Client: How does an antibody grip a largely helical surface where exposed glutamates sit beside tyrosines, histidines and leucines? My target is a hemerythrin HHE cation binding domain-containing protein from Eubacteriales.

Target: METMEMIHKEHRNIEAVLRVLKKEIVSLAIDQRVDKVMWAMSLAFIKDSVIDFHHLREREYFREYKLISLYESSSEMLHTITEYHELVKFQYNKLVECWNLYQEGQTLARFNVMEEGEKLIHLLGASMLLEEKLFNLTTHECIVK

Starting Fv: VH: QVQLQESGPGLVKPSETLSLTCTVSGFSISNLAIHWVRQAPGKGLEWLGVIENPDYKYYNTPFTSRLTISVDTSKNQFSLKLSSVTAADTAVYYCARLGVTRGNHWGQGTLVTVSS VL: EIVLTQSPDFQSVTPKEKVTITCRASQSVYIDLHWYQQKPDQSPKLLIKHAFTLKSGIPSRFSGSGSGTDFTLTINSLEAEDAATYYCQQSQSDPKTFGQGTKLEIK

This is the structural model for those sequences.
């Protein structure tokens, strides 16, 4: 239960970073304005705090709940969430590749940064919605371990 | 692998009860979610309801007074009963798993005609 | 109940052309929107899950986009075998719902 509250708080923090990243992507694609510190902080947060920490913690939390495996609907949600965590890793790498090309002088890469960045933001948003949906199922059941 | 097969009478008289069976093979049905979907001739897909074990059922609003969905785990069967049928209930009836990651499986469908 | 409205209801299309089908939800379904293909006398077949994820084995000419209320299915370079009726379906909440369908024919 304390872990669930931490995960919900982590989702609020992720959403805040995604709003910042969305603004930076638009600023780059439209105006070619770059806040290098904000880009570095946002990319580091997504890699270290989301991909390598938050997603791992969520999967560990769900594995402890026997009820999830007893119902196809909840098992399907966990499989979907797991797929989305893998897609997030892939999409993050694509965004970083485009970002590196832009920083190396390929000015048209900014449109690829926008495209890949919006896909990443969308995937993370979608994943969090499914995660919270599944969390709600677990919080009302006091699941047997 | 997982196979779903609908069975039941092809013809039902108006005002009577339509009864269908969905037989599942390839999996234990104790933790499956089975949906019922119908399609009137030349028309679109209409979701009727779902059962996920005996504890969760949900019926589409127009059918809440007429529809019963059940499961018999000893026979690996799901059942649908629709009471007080009219010609508007003439359709192909499907049972289906509507998971999108692990299992999206549809039966072949069975046509039920409501006619006197 | 979440109503899904597709557009167009019917489209006659030349092979190799691009086809776009839209689905609008009456309230947000986030990404819990899936696309099915149904050929005459067959059961529906899942094409795209969660708005944009192509089901294994589906040709890459199919793609999906959108989130929230506005969704698009695209067929890049239509093939004759793509003549079928296409349905969007939401799984955000019960009751599950389908769009009314879009029938594609080949000219």
């Amino acid at each position: 239960m304390e872990t669930m509250e931490m995960i919900h708080k982590e989702h609020r923090n992720i959403e805040a970073v995604l709003r910042v990243l969305k603004k930076e992507i638009v600023s780059l694609a439209i105006d070619q304005r770059v806040d290098k510190v904000m880009w570095a902080m946002s990319l580091a947060f997504i890699k270290d705090s989301v991909i390598d920490f938050h997603h791992l913690r969520e999967r560990e939390y769900f594995r402890e709940y026997k009820l999830i495996s007893l119902y196809e609907s909840s098992s399907e949600m966990l499989h979907t969430i797991t797929e989305y965590h893998e897609l997030v890793k892939f999409q993050y790498n694509k965004l970083v590749e485009c970002w590196n090309l832009y920083q190396e002088g390929q000015t048209l890469a900014r449109f690829n940064v926008m495209e890949e960045g919006e896909k990443l933001i969308h995937l993370l948003g979608a994943s969090m919605l499914l995660e919270e949906k599944l969390f709600n199922l677990t919080t009302h059941e006091c699941i047997v371990k | 692998q997982v196979q779903l097969q609908e069975s039941g009478p092809g013809l039902v008289k108006p005002s009577e009860t339509l009864s269908l069976t969905c037989t599942v093979s390839g999996f234990s049905i104790s933790n499956l979610a089975i949906h019922w979907v119908r399609q009137a001739p030349g028309k679109g897909l209409e979701w009727l309801g779902v059962i996920e074990n005996p504890d969760y059922k949900y019926y589409n609003t127009p059918f809440t007074s007429r529809l019963t969905i059940s499961v018999d785990t000893s026979k690996n069967q799901f059942s649908l009963k629709l009471s007080s049928v009219t010609a508007a209930d003439t359709a192909v009836y499907y049972c289906a798993r509507l998971g999108v990651t692990r299992g999206n499986h549809w039966g072949q469908g069975t046509l039920v005609t409501v006619s006197s | 109940e979440i109503v899904l409205t597709q557009s167009p209801d019917f489209q006659s299309v030349t092979p190799k052309e691009k086809v776009t089908i839209t689905c609008r939800a009456s309230q947000s379904v986030y990404i819990d929107l899936h696309w099915y293909q149904q050929k005459p006398d067959q059961s529906p077949k899942l094409l795209i899950k969660h708005a944009f994820t192509l089901k294994s084995g589906i040709p890459s000419r199919f793609s999906g986009s959108g989130s929230g209320t506005d969704f698009t299915l695209t067929i890049n370079s239509l093939e004759a075998e793509d003549a079928a009726t296409y349905y969007c379906q939401q799984s955000q909440s019960d009751p599950k719902t389908f769009g009314q369908g879009t029938k594609l024919e080949i000219k």

Consultant: It has to compensate charged groups for the water they lose while fitting the nonpolar surface nearby. The structures and binding effects here are all computed, and would need confirming by experiment. Numbering runs sequentially along each chain, without an antibody scheme. Initially, VH meets the target from Leu70 to Thr80, while VL reaches Glu83, Tyr84 and the helix bearing His122.

Client: What does VH G99E/T101I/G103A do in CDR-H3?

Consultant: Predicted affinity falls sharply. In the parent sequence, VH Gly99 grazes target Glu76, the backbones of VH Thr101 and Gly103 hydrogen-bond to it, and the threonine also bonds to target Thr80. The variant has no reliable pose. Placing an acid near Glu76 or removing the hydroxyl could hurt, but neither is isolated.

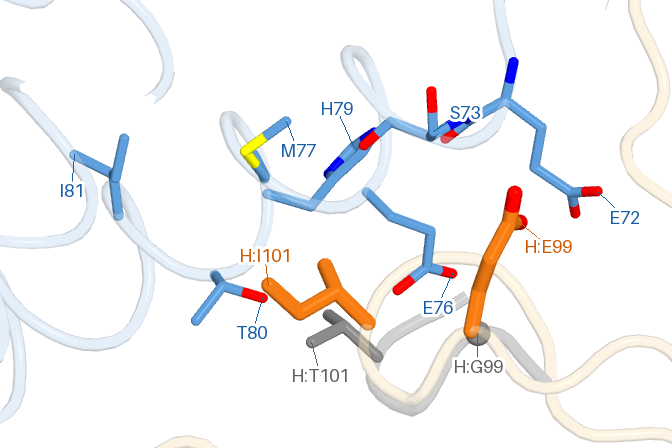
VH T101I and G99E are laid onto the earlier pose near target Glu72, Glu76, His79 and Thr80, with old side chains gray, new ones orange and target residues blue. These views use one predicted model apiece and draw its polar contacts as dashes; the text counts only contacts that most of the models share.

Client: And VH R97T/V100Y with VL I31S?

Consultant: The calculation strongly disfavors it. VH Arg97 in CDR-H3 normally forms a salt bridge with target Glu72, the VH Val100 backbone bonds to Glu76, and VL Ile31 in CDR-L1 rests against target Tyr84 and Ala126. Losing charge pairing and nonpolar contact is plausibly costly, though this complex is too uncertain to describe.

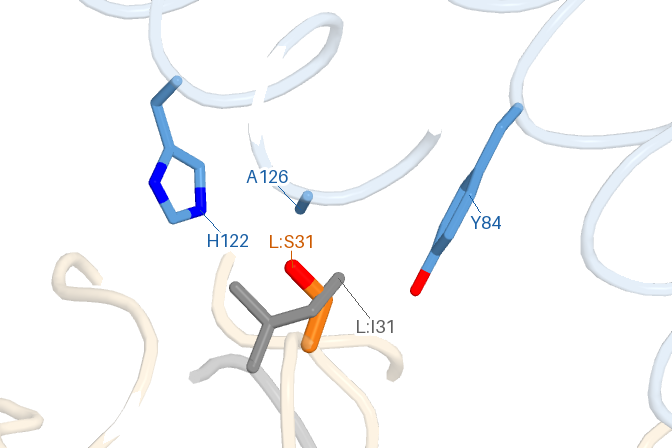
VL I31S is shown beside target Tyr84, His122 and Ala126.

Client: What about VH N31K alone, in CDR-H1?

Consultant: Predicted binding is essentially unchanged, so the parent sequence stays. Lysine trades asparagine's contact with target Leu70 for a hydrogen bond to the Ser69 backbone. The main-chain bond with target Glu72 survives, and the exchange appears even.

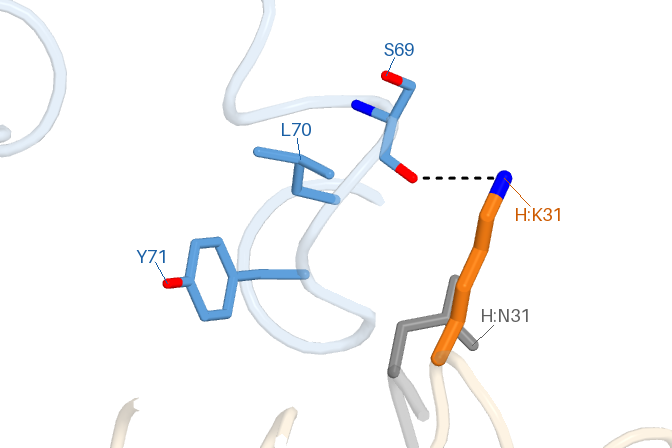
VH N31K appears with target Ser69, Leu70 and Tyr71.

Client: How does VH N53R/G99D/T101K fare?

Consultant: The modelled interaction gets much weaker, and no dependable pose emerges. The mutations replace VH Asn53, which lies against target Tyr71 from CDR-H2, remove the VH Thr101 hydroxyl, and again put an acid near target Glu76. Adding positive residues is apparently not enough, although the individual effects cannot be separated.

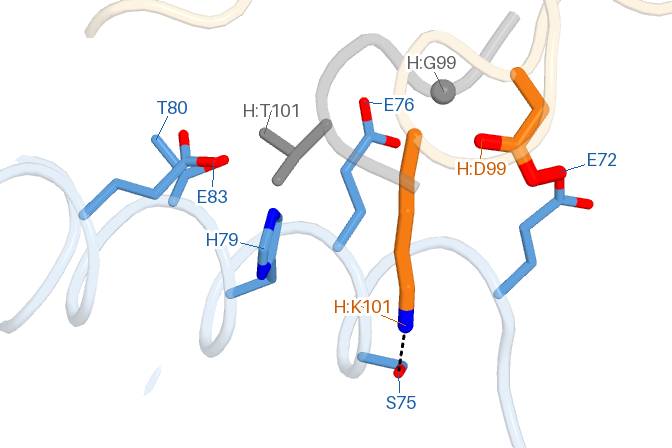
VH T101K and G99D are drawn near target Glu72, Glu76, His79, Thr80 and Glu83.

Client: What happens with VH A33M in CDR-H1?

Consultant: Predicted affinity rises greatly, and this becomes the parent sequence. Methionine keeps alanine's backbone hydrogen bond to target Glu72, and its longer, flexible side chain settles against Glu72 and Ser73. The pose shifts: VH Asn31 gains a bond to the target Leu70 backbone, and VH Thr101 adds a bond to Glu76 and packing against Thr80. VH Glu52 gives up target Tyr71 and its bonds to the Glu72 and Ser73 backbone. The benefit probably combines local filling with this reseating.

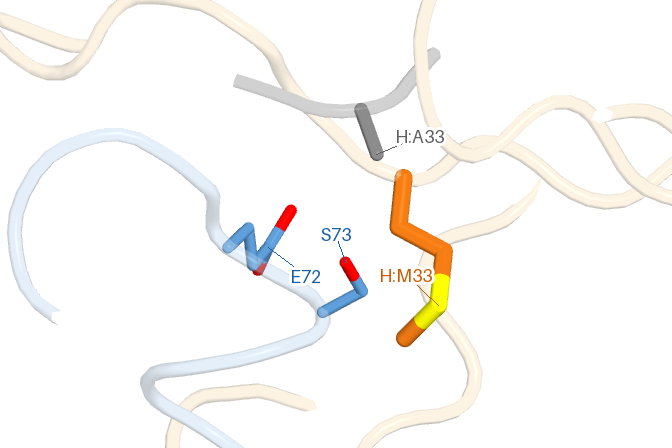
VH A33M sits beside target Glu72 and Ser73.

Client: And VL F52V in CDR-L2?

Consultant: That is predicted to impair binding severely. In the shifted pose, VL Phe52 leans on target Leu87, whereas the shorter valine finds no stable partner. VH Thr101 also loses packing against target Thr80 and Glu83, and VH Arg102 against Glu76, suggesting that the ring helps position the whole Fv.

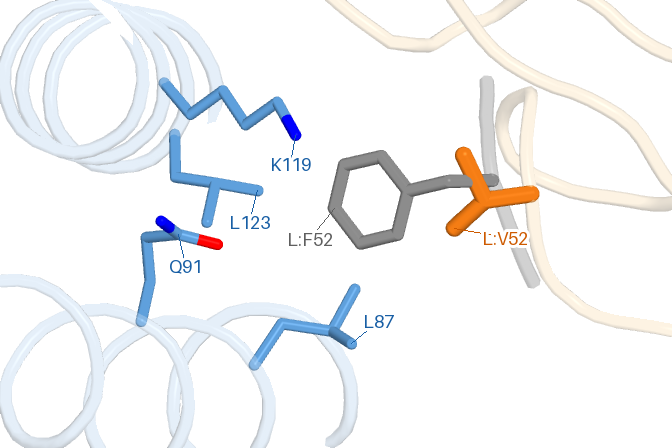
VL F52V is shown with target Leu87, Gln91, Lys119 and Leu123.

Client: What does VH G99R do?

Consultant: It is favored by the calculation and joins the parent sequence. Where glycine only brushes target Glu76, arginine lies along Glu72 and forms a salt bridge with it. VH Arg102 also gains a salt bridge to target Glu76, giving up its earlier contacts there and a bond to His79. Positive charge seems well placed beside these acids.

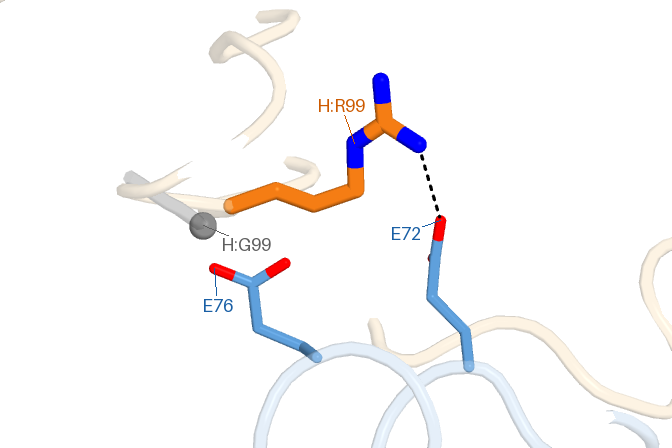
VH G99R is drawn with target Glu72 and Glu76.

Client: How about VH N31L/R102L with VL I31Y?

Consultant: Predicted affinity drops steeply. VH Leu31 still touches target Leu70 but loses Tyr71 and the hydrogen bonds to Leu70 and Glu72. VH Leu102 retains target His79 but cannot reproduce arginine's bond to Ser75 or salt bridge to Glu76. The bulkier VL Tyr31 contacts target His122 and Ala126 instead of Tyr84 and Leu123. Any of these could contribute.

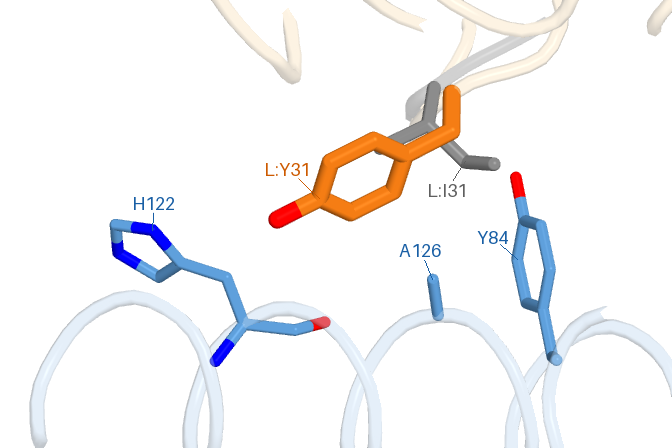
VL I31Y appears near target Tyr84, His122 and Ala126, with the old binder laid onto the new pose.

Client: And VH N31K with VL I31V/K55M?

Consultant: The modelled interaction gets stronger, and all three mutations carry forward. VL Val31 keeps target Tyr84 and Leu123 and adds His122, perhaps because a smaller branched residue fits more closely. VH Lys31 lets go of target Leu70 but holds Tyr71 and Glu72, while VH Arg99 gains contact with Glu76. VL position 55, in CDR-L2, has no lasting target contact as either residue. No single mutation can take the credit.

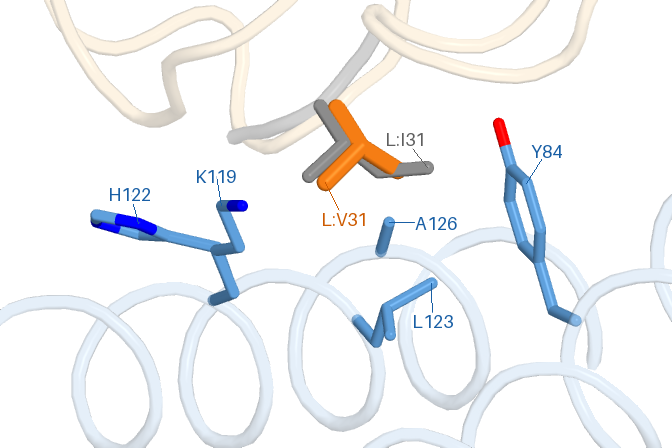
VL I31V is shown among target Tyr84, Lys119, His122, Leu123 and Ala126.

Client: What comes of VL S28E/Y30T/F52L?

Consultant: It is heavily disfavored by the calculation. In CDR-L1, Glu28 hydrogen-bonds to target His122, which serine hardly reaches. However, VL Tyr30 spans target His122, Gly125, Ala126 and Leu129, and threonine keeps only Ala126. VL Leu52 loses target Leu87, and VL Val31 loses His122. The lost aromatic coverage probably outweighs the new bond.

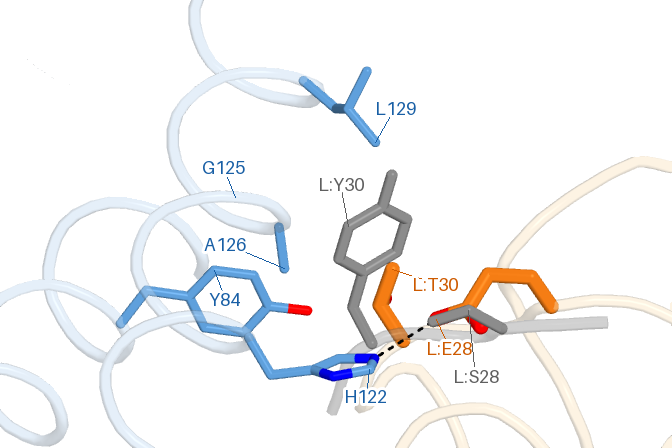
VL Y30T and S28E appear with target His122, Gly125, Ala126 and Leu129.

Client: What about the framework mutation VL K49R?

Consultant: Predicted affinity holds about level, and the parent sequence keeps lysine. Either residue forms a salt bridge with target Glu83, which may be what matters here. Arginine adds packing on that glutamate as VH Thr101 loses it, and VL His50 picks up target Thr80.

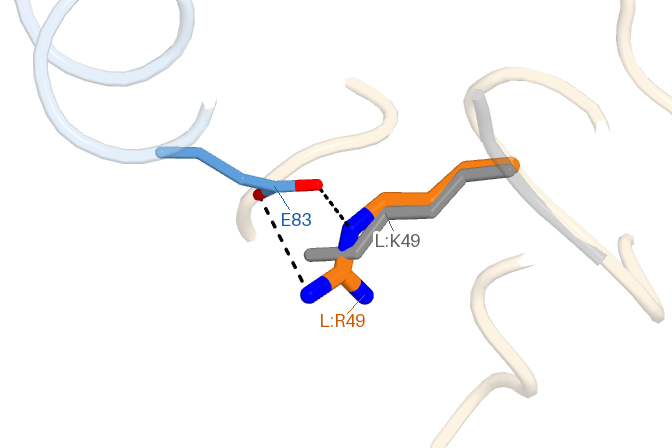
VL K49R is drawn beside target Glu83.

Client: And VH P54S/T101S with VL V31I?

Consultant: This variant is predicted to impair binding. Serine at VH 54, in CDR-H2, loses proline's contact with target Tyr71. VH Ser101 hydrogen-bonds to target Glu76, His79 and Thr80 but, lacking threonine's methyl, packs only against Thr80. VL Ile31 touches the same residues as valine. The salt bridge from VH Arg99 to target Glu72 also disappears, so extra hydrogen bonding apparently fails to offset a looser fit.

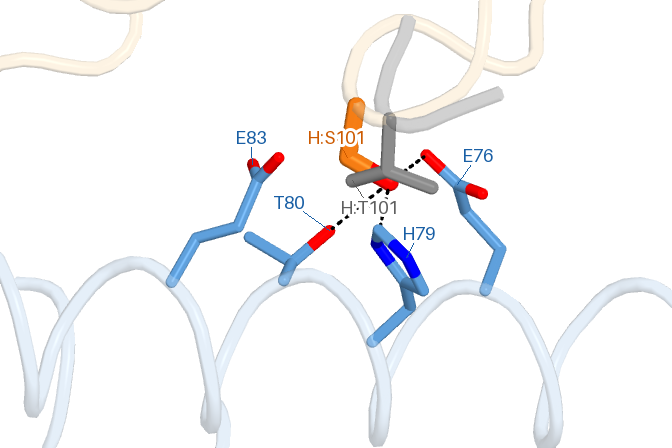
VH T101S is shown with target Glu76, His79, Thr80 and Glu83.

Client: What if VH R99G restores the glycine?

Consultant: The modelled interaction weakens, so arginine stays. Glycine loses the salt bridge to target Glu72 and scarcely reaches Glu76, while VH Arg102 swaps its Glu76 salt bridge for a backbone bond. This mirrors the forward mutation and supports a contribution from the arginine itself.

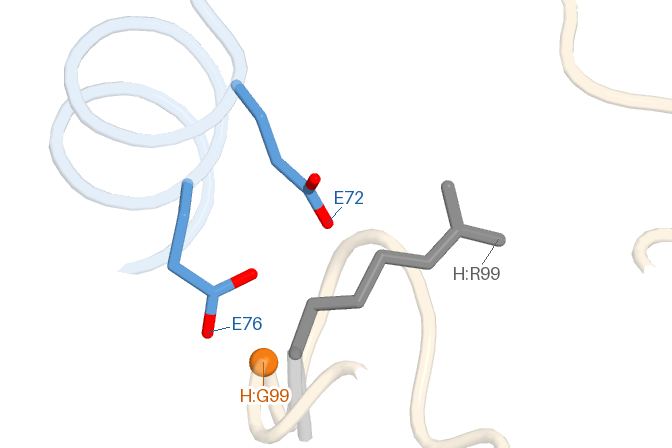
VH R99G appears beside target Glu72 and Glu76.

Client: And VH T101R?

Consultant: Predicted affinity falls. Threonine hydrogen-bonds to target Glu76 and nestles among Glu76, His79, Thr80 and Glu83, but arginine keeps only His79. Neighboring VH Arg102 loses its hold on target Ser75, Glu76 and His79. Despite the nearby acids, a long cation seems to fit poorly here.

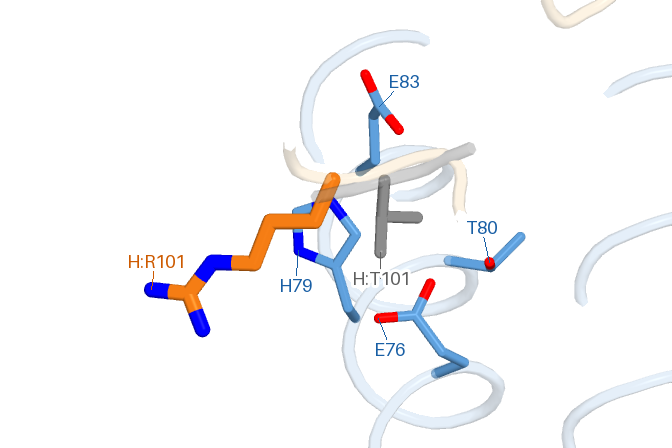
VH T101R is drawn with target Glu76, His79, Thr80 and Glu83.

Client: Which design comes out best overall?

Consultant: The one carrying VH N31K/A33M/G99R and VL I31V/K55M. Its predicted binding is far better than the starting design's, and its interface is modelled with confidence.

Final Fv: VH: QVQLQESGPGLVKPSETLSLTCTVSGFSISKLMIHWVRQAPGKGLEWLGVIENPDYKYYNTPFTSRLTISVDTSKNQFSLKLSSVTAADTAVYYCARLRVTRGNHWGQGTLVTVSS VL: EIVLTQSPDFQSVTPKEKVTITCRASQSVYVDLHWYQQKPDQSPKLLIKHAFTLMSGIPSRFSGSGSGTDFTLTINSLEAEDAATYYCQQSQSDPKTFGQGTKLEIK

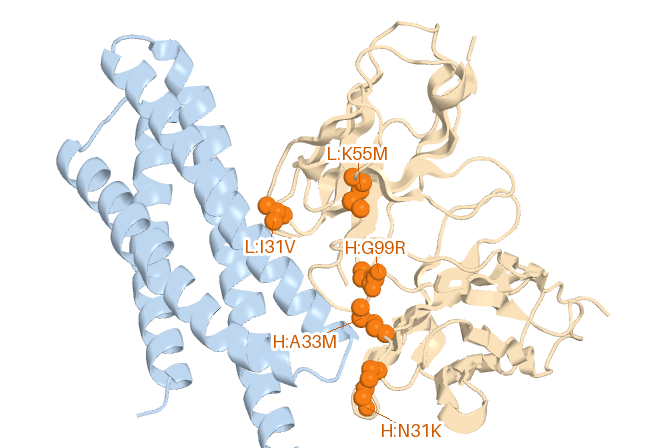
The whole final complex shows the target in pale blue and the binder in pale orange, with side chains that differ from the start as orange spheres.

Client: So what does this target want from a binder?

Consultant: The predictions favor arginines at VH 97, 99 and 102 facing target Glu72 and Glu76, with the clearest evidence at 99. Among them, VH 101 suits a compact threonine that both hydrogen-bonds and packs. Methionine is favored at VH 33, beside target Ser73, and VL 49 accepts lysine or arginine opposite Glu83. For the less polar surface, the favored design has phenylalanine at VL 52 against target Leu87, tyrosine at VL 30 along the His122 helix, valine at VL 31 by Tyr84, and proline at VH 54 on Tyr71, though only the phenylalanine is tested alone.

The calculations argue against shrinking those aromatic rings, replacing VH Thr101 or removing the CDR-H3 arginines and, less certainly, against an acid at VH 99. They favor positive charge where it can reach a glutamate without disturbing the packing around it.